# Designing a minibinder for a Flavobacteriales acyl-CoA thioesterase

The target is an acyl-CoA thioesterase from Flavobacteriales.

Target sequence: MKTHSNTPVEVRFSDIDMAGHVHNSRYLSYFEQARIDFMSEMTGEDWNWREKGIVLGRNEIDYITPIYLHDKIYIITKCDHVGNKSFTLSYELYKIVEDGDDILSTKGRSILVCMDFKTDESQELFEEWKEYLMASLESQ

Starting binder: RRAEFTVQAEGGVGVLEFAREMLAEVREEVRRDPTDAYMRTYEFFRRDKEDGRMNVVTIDVPYPDD

Folding the sequences together gives this model.
Amino acid sequence: MKTHSNTPVEVRFSDIDMAGHVHNSRYLSYFEQARIDFMSEMTGEDWNWREKGIVLGRNEIDYITPIYLHDKIYIITKCDHVGNKSFTLSYELYKIVEDGDDILSTKGRSILVCMDFKTDESQELFEEWKEYLMASLESQ
Amino acid sequence: RRAEFTVQAEGGVGVLEFAREMLAEVREEVRRDPTDAYMRTYEFFRRDKEDGRMNVVTIDVPYPDD
Repeated sequence: MKTHSNTPVEVRFSDIDMAGHVHNSRYLSYFEQARIDFMSEMTGEDWNWREKGIVLGRNEIDYITPIYLHDKIYIITKCDHVGNKSFTLSYELYKIVEDGDDILSTKGRSILVCMDFKTDESQELFEEWKEYLMASLESQ
Repeated sequence: RRAEFTVQAEGGVGVLEFAREMLAEVREEVRRDPTDAYMRTYEFFRRDKEDGRMNVVTIDVPYPDD
């Protein structure tokens, strides 16, 4: 049973600011890709996001250590909370090291609301989504 | 001494009131929440009740070393 997603991220030269590390705005893009990976595992690749999907209610990012051009990084995404119409994803971005545990560089959280885009109203989580999200929450 | 928060807001007619609400919430969370982060970013999204536009509030919280 799948309980989290792992998103490898390639740091590009264009991600680096004049201070020599990844610009904060690039972190939002990294977490967006991680969220997409998690959602794809939950729904499968054929889900019709144009009719029913999610909208963001809240993002949080904690910057613990900077990321530099030659760092090798990945993001672990898990479910942190399941509500009636919403759920929370948590993100942990790690820098890979050769000796010892990988280093936690950045943490994030997103609160997501299930939406019916035809009516522009929030709706209850689908039973299939809820089963996946609860399995992810309970594995922790 | 506390570092200054940066607040940015964009949206509909009620966005400034939304920003005030979110800033108050963030100030309370920061006071209660020990962290090893050197900075935290919050983004909040809420549809404006009066004109239907999406209100977006971004708050940056620096945590300088002593």

All structures and binding effects described here are computed, not measured in a laboratory.

Trial 1. Does predicted binding rise after replacing D with E at binder position 33? Result: Yes, it rises. Neither acidic side chain makes a lasting contact with the target from this loop position. Elsewhere, the binder's Y42 comes to rest against target R58, so the benefit may be indirect, though the contacts do not show how it arises. The E33 design becomes the parent, the best design so far and the base for further replacements.

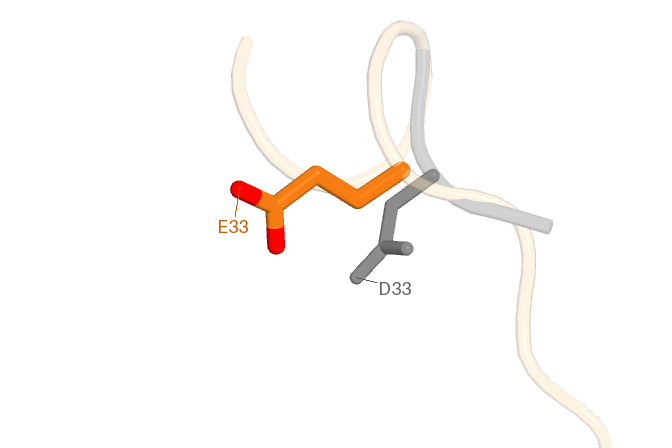
D to E at position 33, with the old side chain gray and the new one orange; target residues, blue in close-ups, are too distant to appear. In every panel, a dashed line is a polar contact in that particular model; a bond that most other predictions lack is treated as absent in the text.

Trial 2. If E to K at position 29 were the only difference from the parent, would predicted binding remain the same? Result: Yes, about the same. On the binder's first helix, E29 forms a salt bridge with target R58 but sits near the negative target E60. Lysine pairs with E60 instead and approaches the positive target R109, plausibly an even trade. Binder R40 also loses its salt bridge to target D62, and binder Y42 leaves R58. The parent keeps E29.

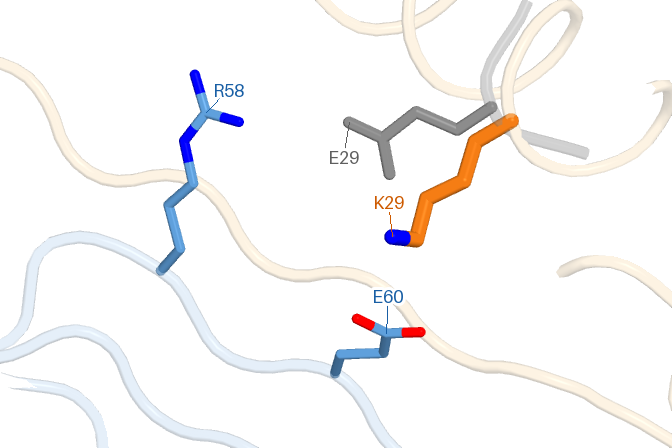
E to K at position 29, with target R58 and E60.

Trial 3. Does M to H at position 39 cost us anything in binding? Result: No, predicted binding holds. Both residues, on the binder's second strand, lie against target Y63 and share a backbone hydrogen bond with it, which may explain the tolerance. Target R58 loses its salt bridge with binder E25 and its contact with binder Y42, at no evident cost. M39 stays.

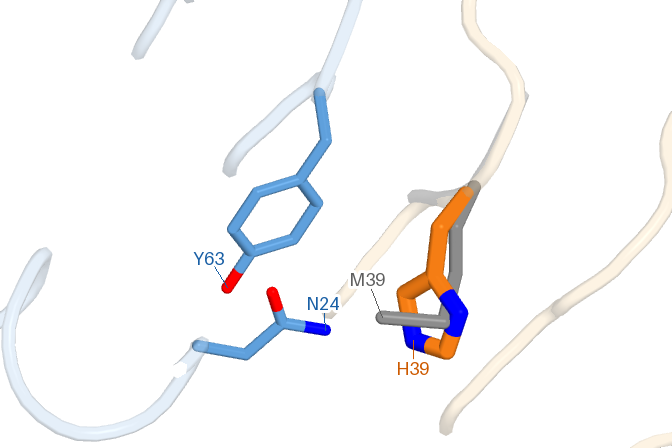
M to H at position 39, with target N24 and Y63.

Trial 4. Suppose E to R at position 29 were introduced. What would happen to binding? Result: Little change is predicted. Arginine forms a salt bridge with target E60 while placing a positive charge near target R58, and binder Y42 loses contact with R58. Because the target presents opposite charges side by side, either charge on the binder probably meets both attraction and repulsion. The parent is unchanged.

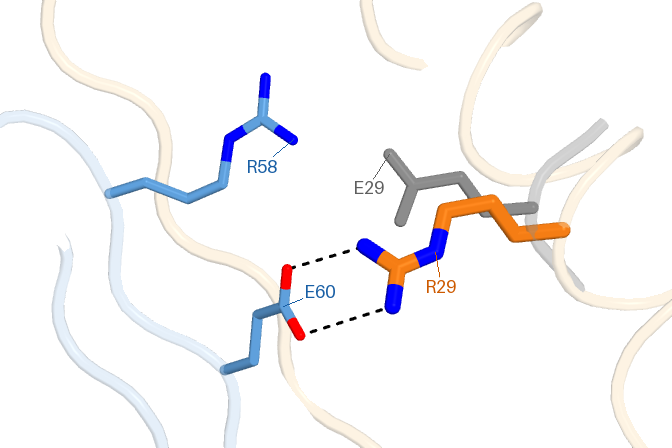
E to R at position 29, beside target R58 and E60.

Trial 5. Is the binder improved by D to N at position 36? Result: It appears not; predicted binding hardly changes. This loop residue only grazes target I64, whether as aspartate or as the similarly shaped, neutral asparagine. Its charge seems to matter little at the rim of the interface, and D36 remains.

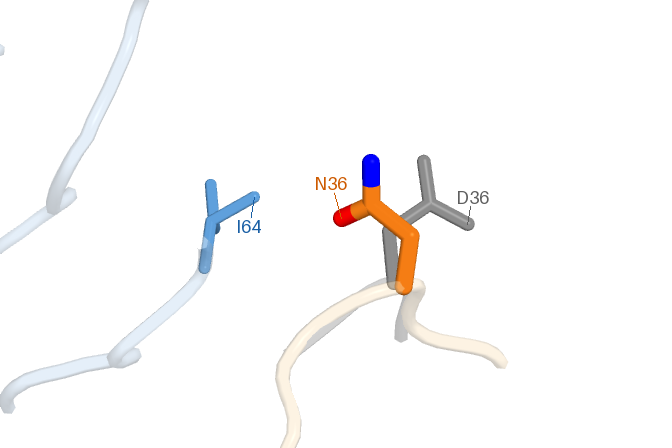
D to N at position 36, with target I64.

Trial 6. Does binding rise after replacing F with Y at position 45? Result: No, it is predicted to stay flat. On the second strand, either ring rests on target L56 and G57 while the backbone hydrogen-bonds to that of G57. Tyrosine's added hydroxyl finds no new partner, which may be why it brings no benefit. The parent keeps F45.

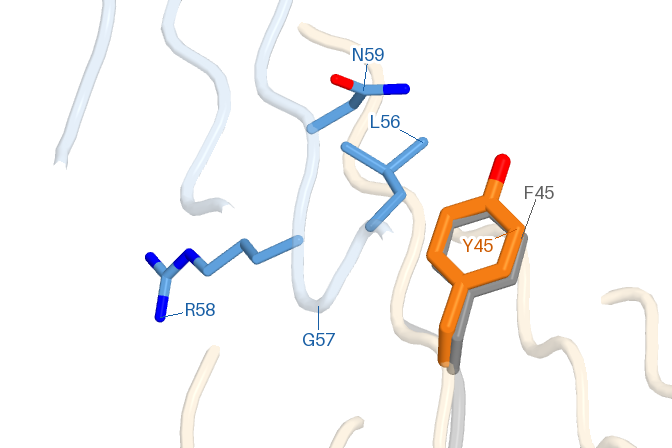
F to Y at position 45, with target L56, G57, R58 and N59.

Trial 7. If F to N at position 44 were the only difference from the parent, would binding remain the same? Result: No, it is predicted to decrease sharply. F44, on the second strand, lies against target R58, and an aromatic face is a good partner for arginine's flat, charged tip. The small, polar asparagine may forfeit that support or unsettle the strand. The variant cannot be placed reliably on the target, so its contacts are unknown and both explanations are tentative. F44 stays.

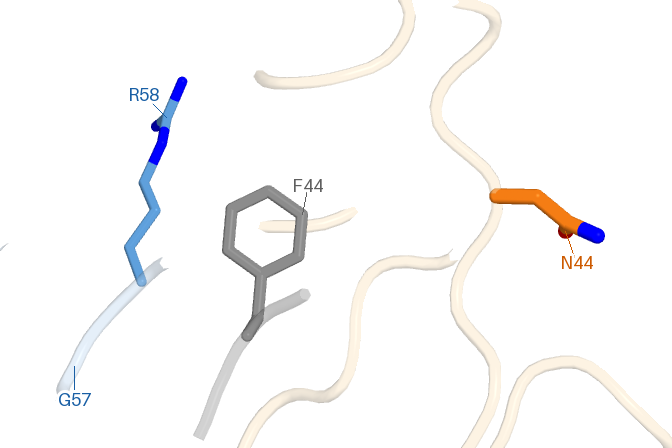
F to N at position 44, overlaid on the parent's pose, with target G57 and R58.

Trial 8. Does R to K at position 47 cost any binding? Result: No cost is predicted. At this end of the second strand, arginine and lysine each form a salt bridge with D120 in a target loop. Either positive group seems able to do the job, and the parent retains R47.

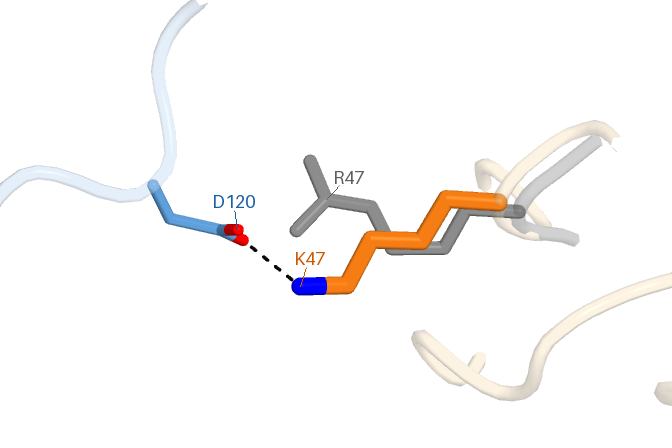
R to K at position 47, with target D120.

Trial 9. Suppose we replace Y with F at position 42. What happens to binding? Result: It is predicted to improve. Y42, on the second strand, touches target R58 and E60, whereas phenylalanine keeps only the E60 contact. Nearby, binder R40 gains a salt bridge with E60. Removing the hydroxyl may give those charges room to pair, although the contacts do not establish that as the cause. F42 joins E33 in the new parent.

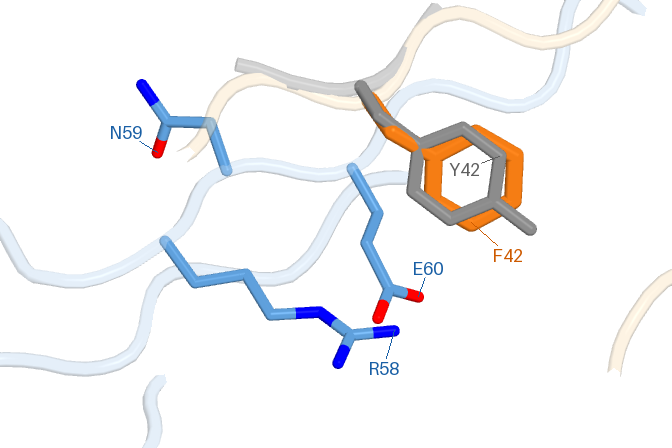
Y to F at position 42, with target R58, N59 and E60.

Trial 10. Is the binder improved by Y to L at position 38? Result: It appears not; predicted binding worsens. Y38, early in the second strand, spreads across target Y63, I64, T65 and P66. Leucine preserves the backbone hydrogen bond to Y63 but packs against only I64 and P66, suggesting that it is too small to cover this patch. The salt bridge from binder R40 to target E60 also disappears. Y38 stays.

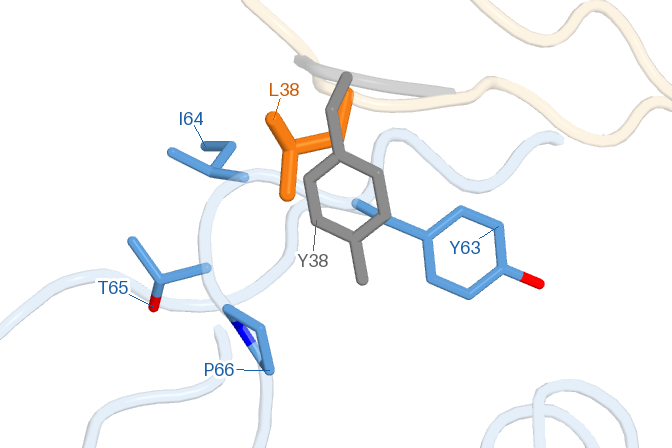
Y to L at position 38, with target Y63, I64, T65 and P66.

Trial 11. Does predicted binding rise after replacing F with W at position 42? Result: No, it stays level. Tryptophan rests on target E60 as phenylalanine does, gaining no partner for its extra bulk. Binder R40 loses its salt bridge with E60, and binder E43 no longer touches target L28. Losing that bridge so cheaply suggests it is not the whole explanation for trial 9. The parent keeps F42.

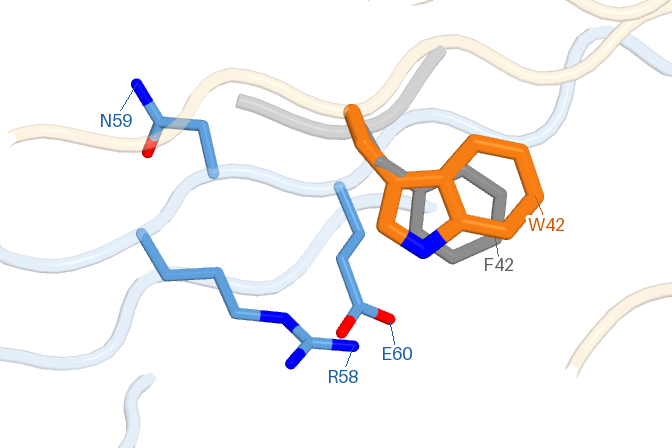
F to W at position 42, with target R58, N59 and E60.

Trial 12. If P to F at position 64 were the only difference from the parent, would binding remain the same? Result: No, it is predicted to increase. This position is on the binder's third strand, where neither residue touches the target consistently, so the contacts do not explain the gain. Proline lacks a backbone NH and often fits strands poorly, which makes an effect on the binder's own fold one possibility. F64 is carried into the new parent.

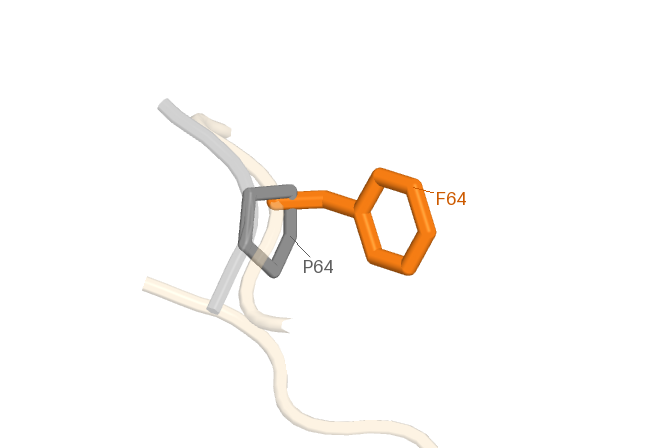
P to F at position 64, with no target residue near enough to draw.

Trial 13. Does Y to M at position 38 cost us anything? Result: Yes, predicted binding drops. Like leucine, methionine keeps the backbone hydrogen bond to target Y63 and touches I64 and P66, but gives up tyrosine's packing against Y63 and T65. The shared pattern suggests that hydrophobicity alone is insufficient and that the breadth of the ring matters. Y38 remains.

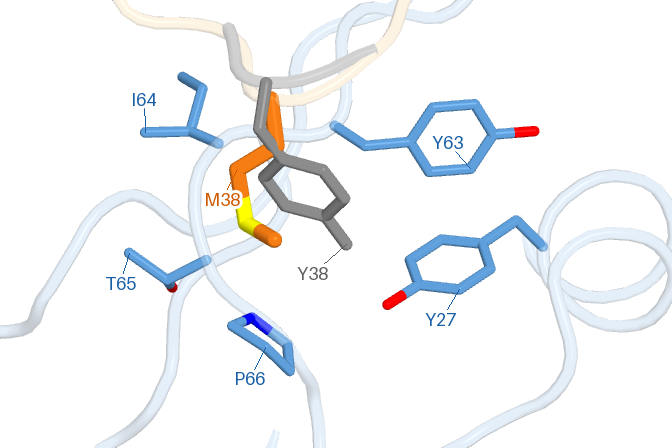
Y to M at position 38, with target Y27 and Y63 through P66.

Trial 14. Suppose E to V at position 43 were introduced. What would happen to predicted binding? Result: Probably very little. E43, on the second strand, touches L28 on a target helix and hydrogen-bonds to target N59, in addition to pairing with N59 backbone to backbone. Valine keeps only the backbone bond, so the other contacts appear dispensable. The parent still carries E43.

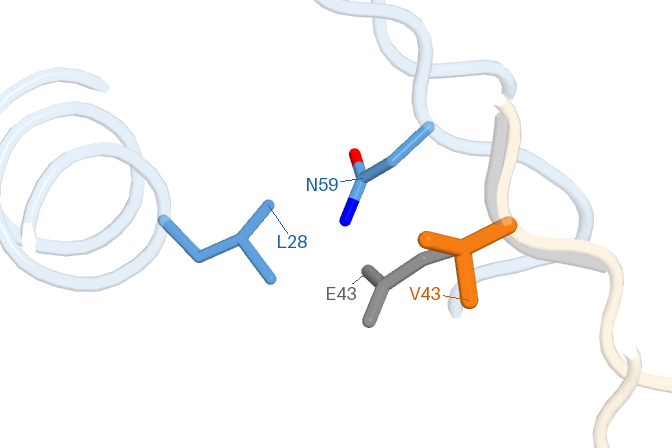
E to V at position 43, with target L28 and N59.

Trial 15. Is the binder improved by E to S at position 43? Result: It appears not; modelled binding is much the same. Serine also retains just the backbone bond to target N59, dropping the additional hydrogen bond and the contact with target L28. Binder T41 loses its hydrogen bond and packing with target Y63 as well. Backbone pairing may be what chiefly matters at position 43, and the parent is unchanged.

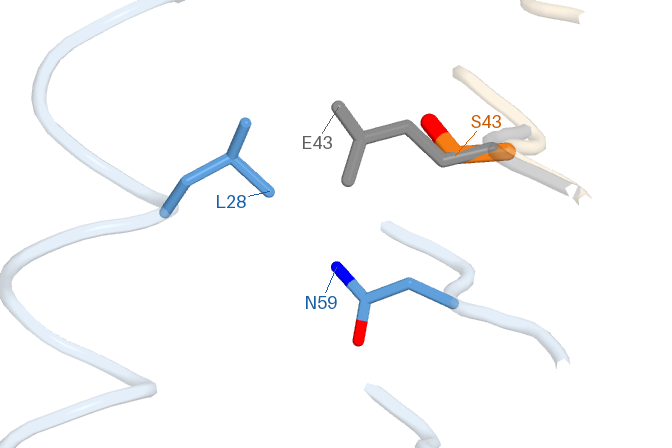
E to S at position 43, beside target L28 and N59.

Trial 16. Does binding rise after replacing R with Y at position 40? Result: No, it is predicted to fall. From the second strand, R40 both lies against target D62 and forms a salt bridge with it. Tyrosine preserves the packing but cannot supply the charge, the likeliest reason for the decline. Elsewhere, binder M39 gains contact with target N24, while binder E43 loses contact with target L28. R40 stays.

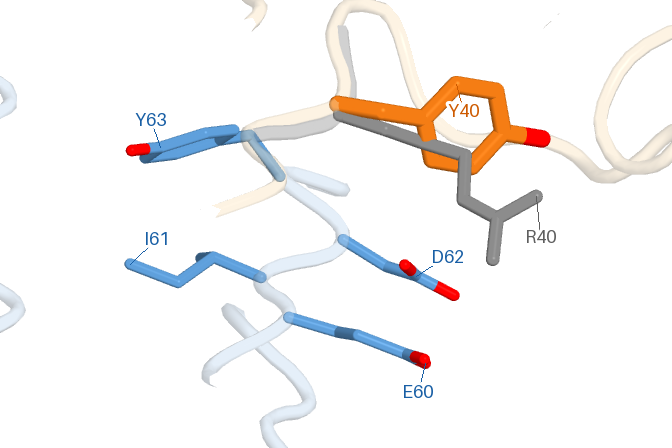
R to Y at position 40, with target E60, I61, D62 and Y63.

Trial 17. Does M to Q at position 39 cost any binding? Result: No, computed binding holds. Glutamine is polar but similar to methionine in length, and it maintains both the packing and the backbone hydrogen bond with target Y63. Binder E43 additionally settles against target N59. Together with histidine, this suggests that position 39 accepts varied chemistry. The parent keeps M39.

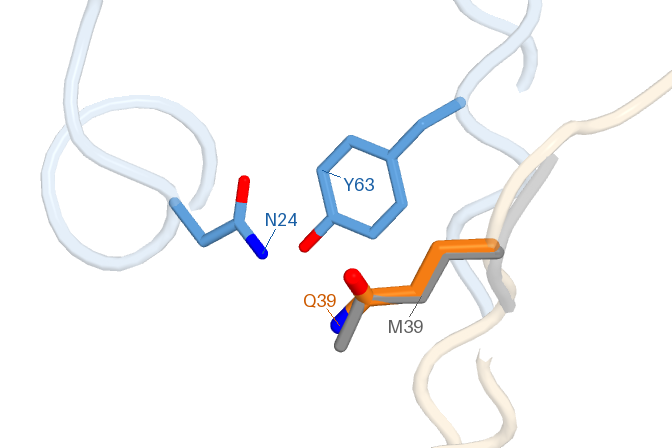
M to Q at position 39, with target N24 and Y63.

Trial 18. Suppose we replace F with W at position 45. What happens to binding? Result: The prediction shows little change. Tryptophan keeps phenylalanine's contacts with target L56 and G57, including the backbone hydrogen bond, and extends to target R58 and N59. Touching more of the target does not by itself make a better design, and F45 stays.

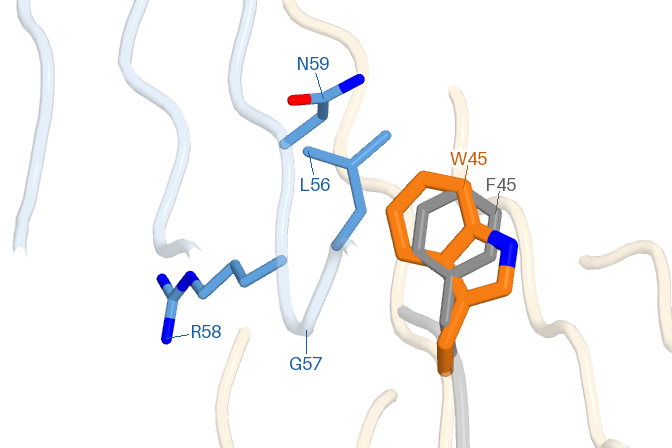
F to W at position 45, with target L56, G57, R58 and N59.

The best design overall comes from trial 12 and combines D to E at position 33, Y to F at position 42 and P to F at position 64. It is predicted to bind far better than the starting binder, and its interface is modelled with confidence.

Final binder: RRAEFTVQAEGGVGVLEFAREMLAEVREEVRREPTDAYMRTFEFFRRDKEDGRMNVVTIDVPYFDD

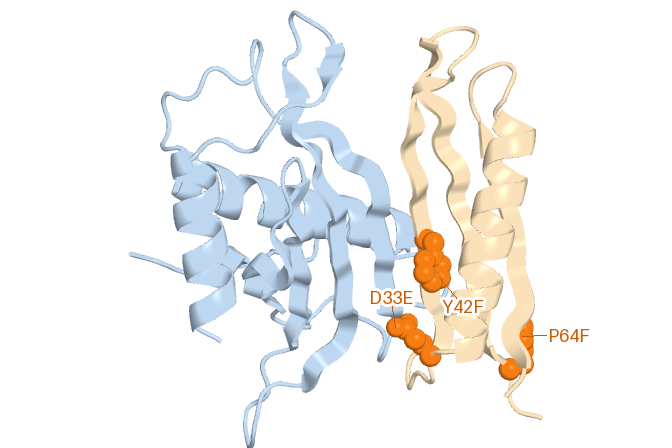
The whole final complex, with the target pale blue, the binder pale orange and the side chains that differ from the start as orange spheres.

So what does this target want? The predictions favor a binder strand that pairs with the target's strand from L56 to Y63. Binder positions 38 and 39 make backbone hydrogen bonds to target Y63, while positions 41, 43 and 45 make them to target I61, N59 and G57, respectively.

Along that strand, they favor a broad aromatic side chain at position 38 to cover target Y63 through P66, a positive charge at 40 for target D62, and phenylalanine at 44 against target R58. At 42, beside target E60, phenylalanine does better than tyrosine, and tryptophan about matches phenylalanine. The replacements to avoid are leucine or methionine at 38, tyrosine at 40 and, above all, asparagine at 44, though the lessons at 40 and 44 each rest on a single variant.

Other binder positions look more forgiving. Any of the aromatic rings tried serves at 45, arginine or lysine at 47 reaches target D120, and 39 and 43 tolerate varied side chains. Reversing the charge at 29 gains nothing. Finally, the predictions favor glutamate at 33 and phenylalanine at 64, so positions with no stable target contact deserve attention too.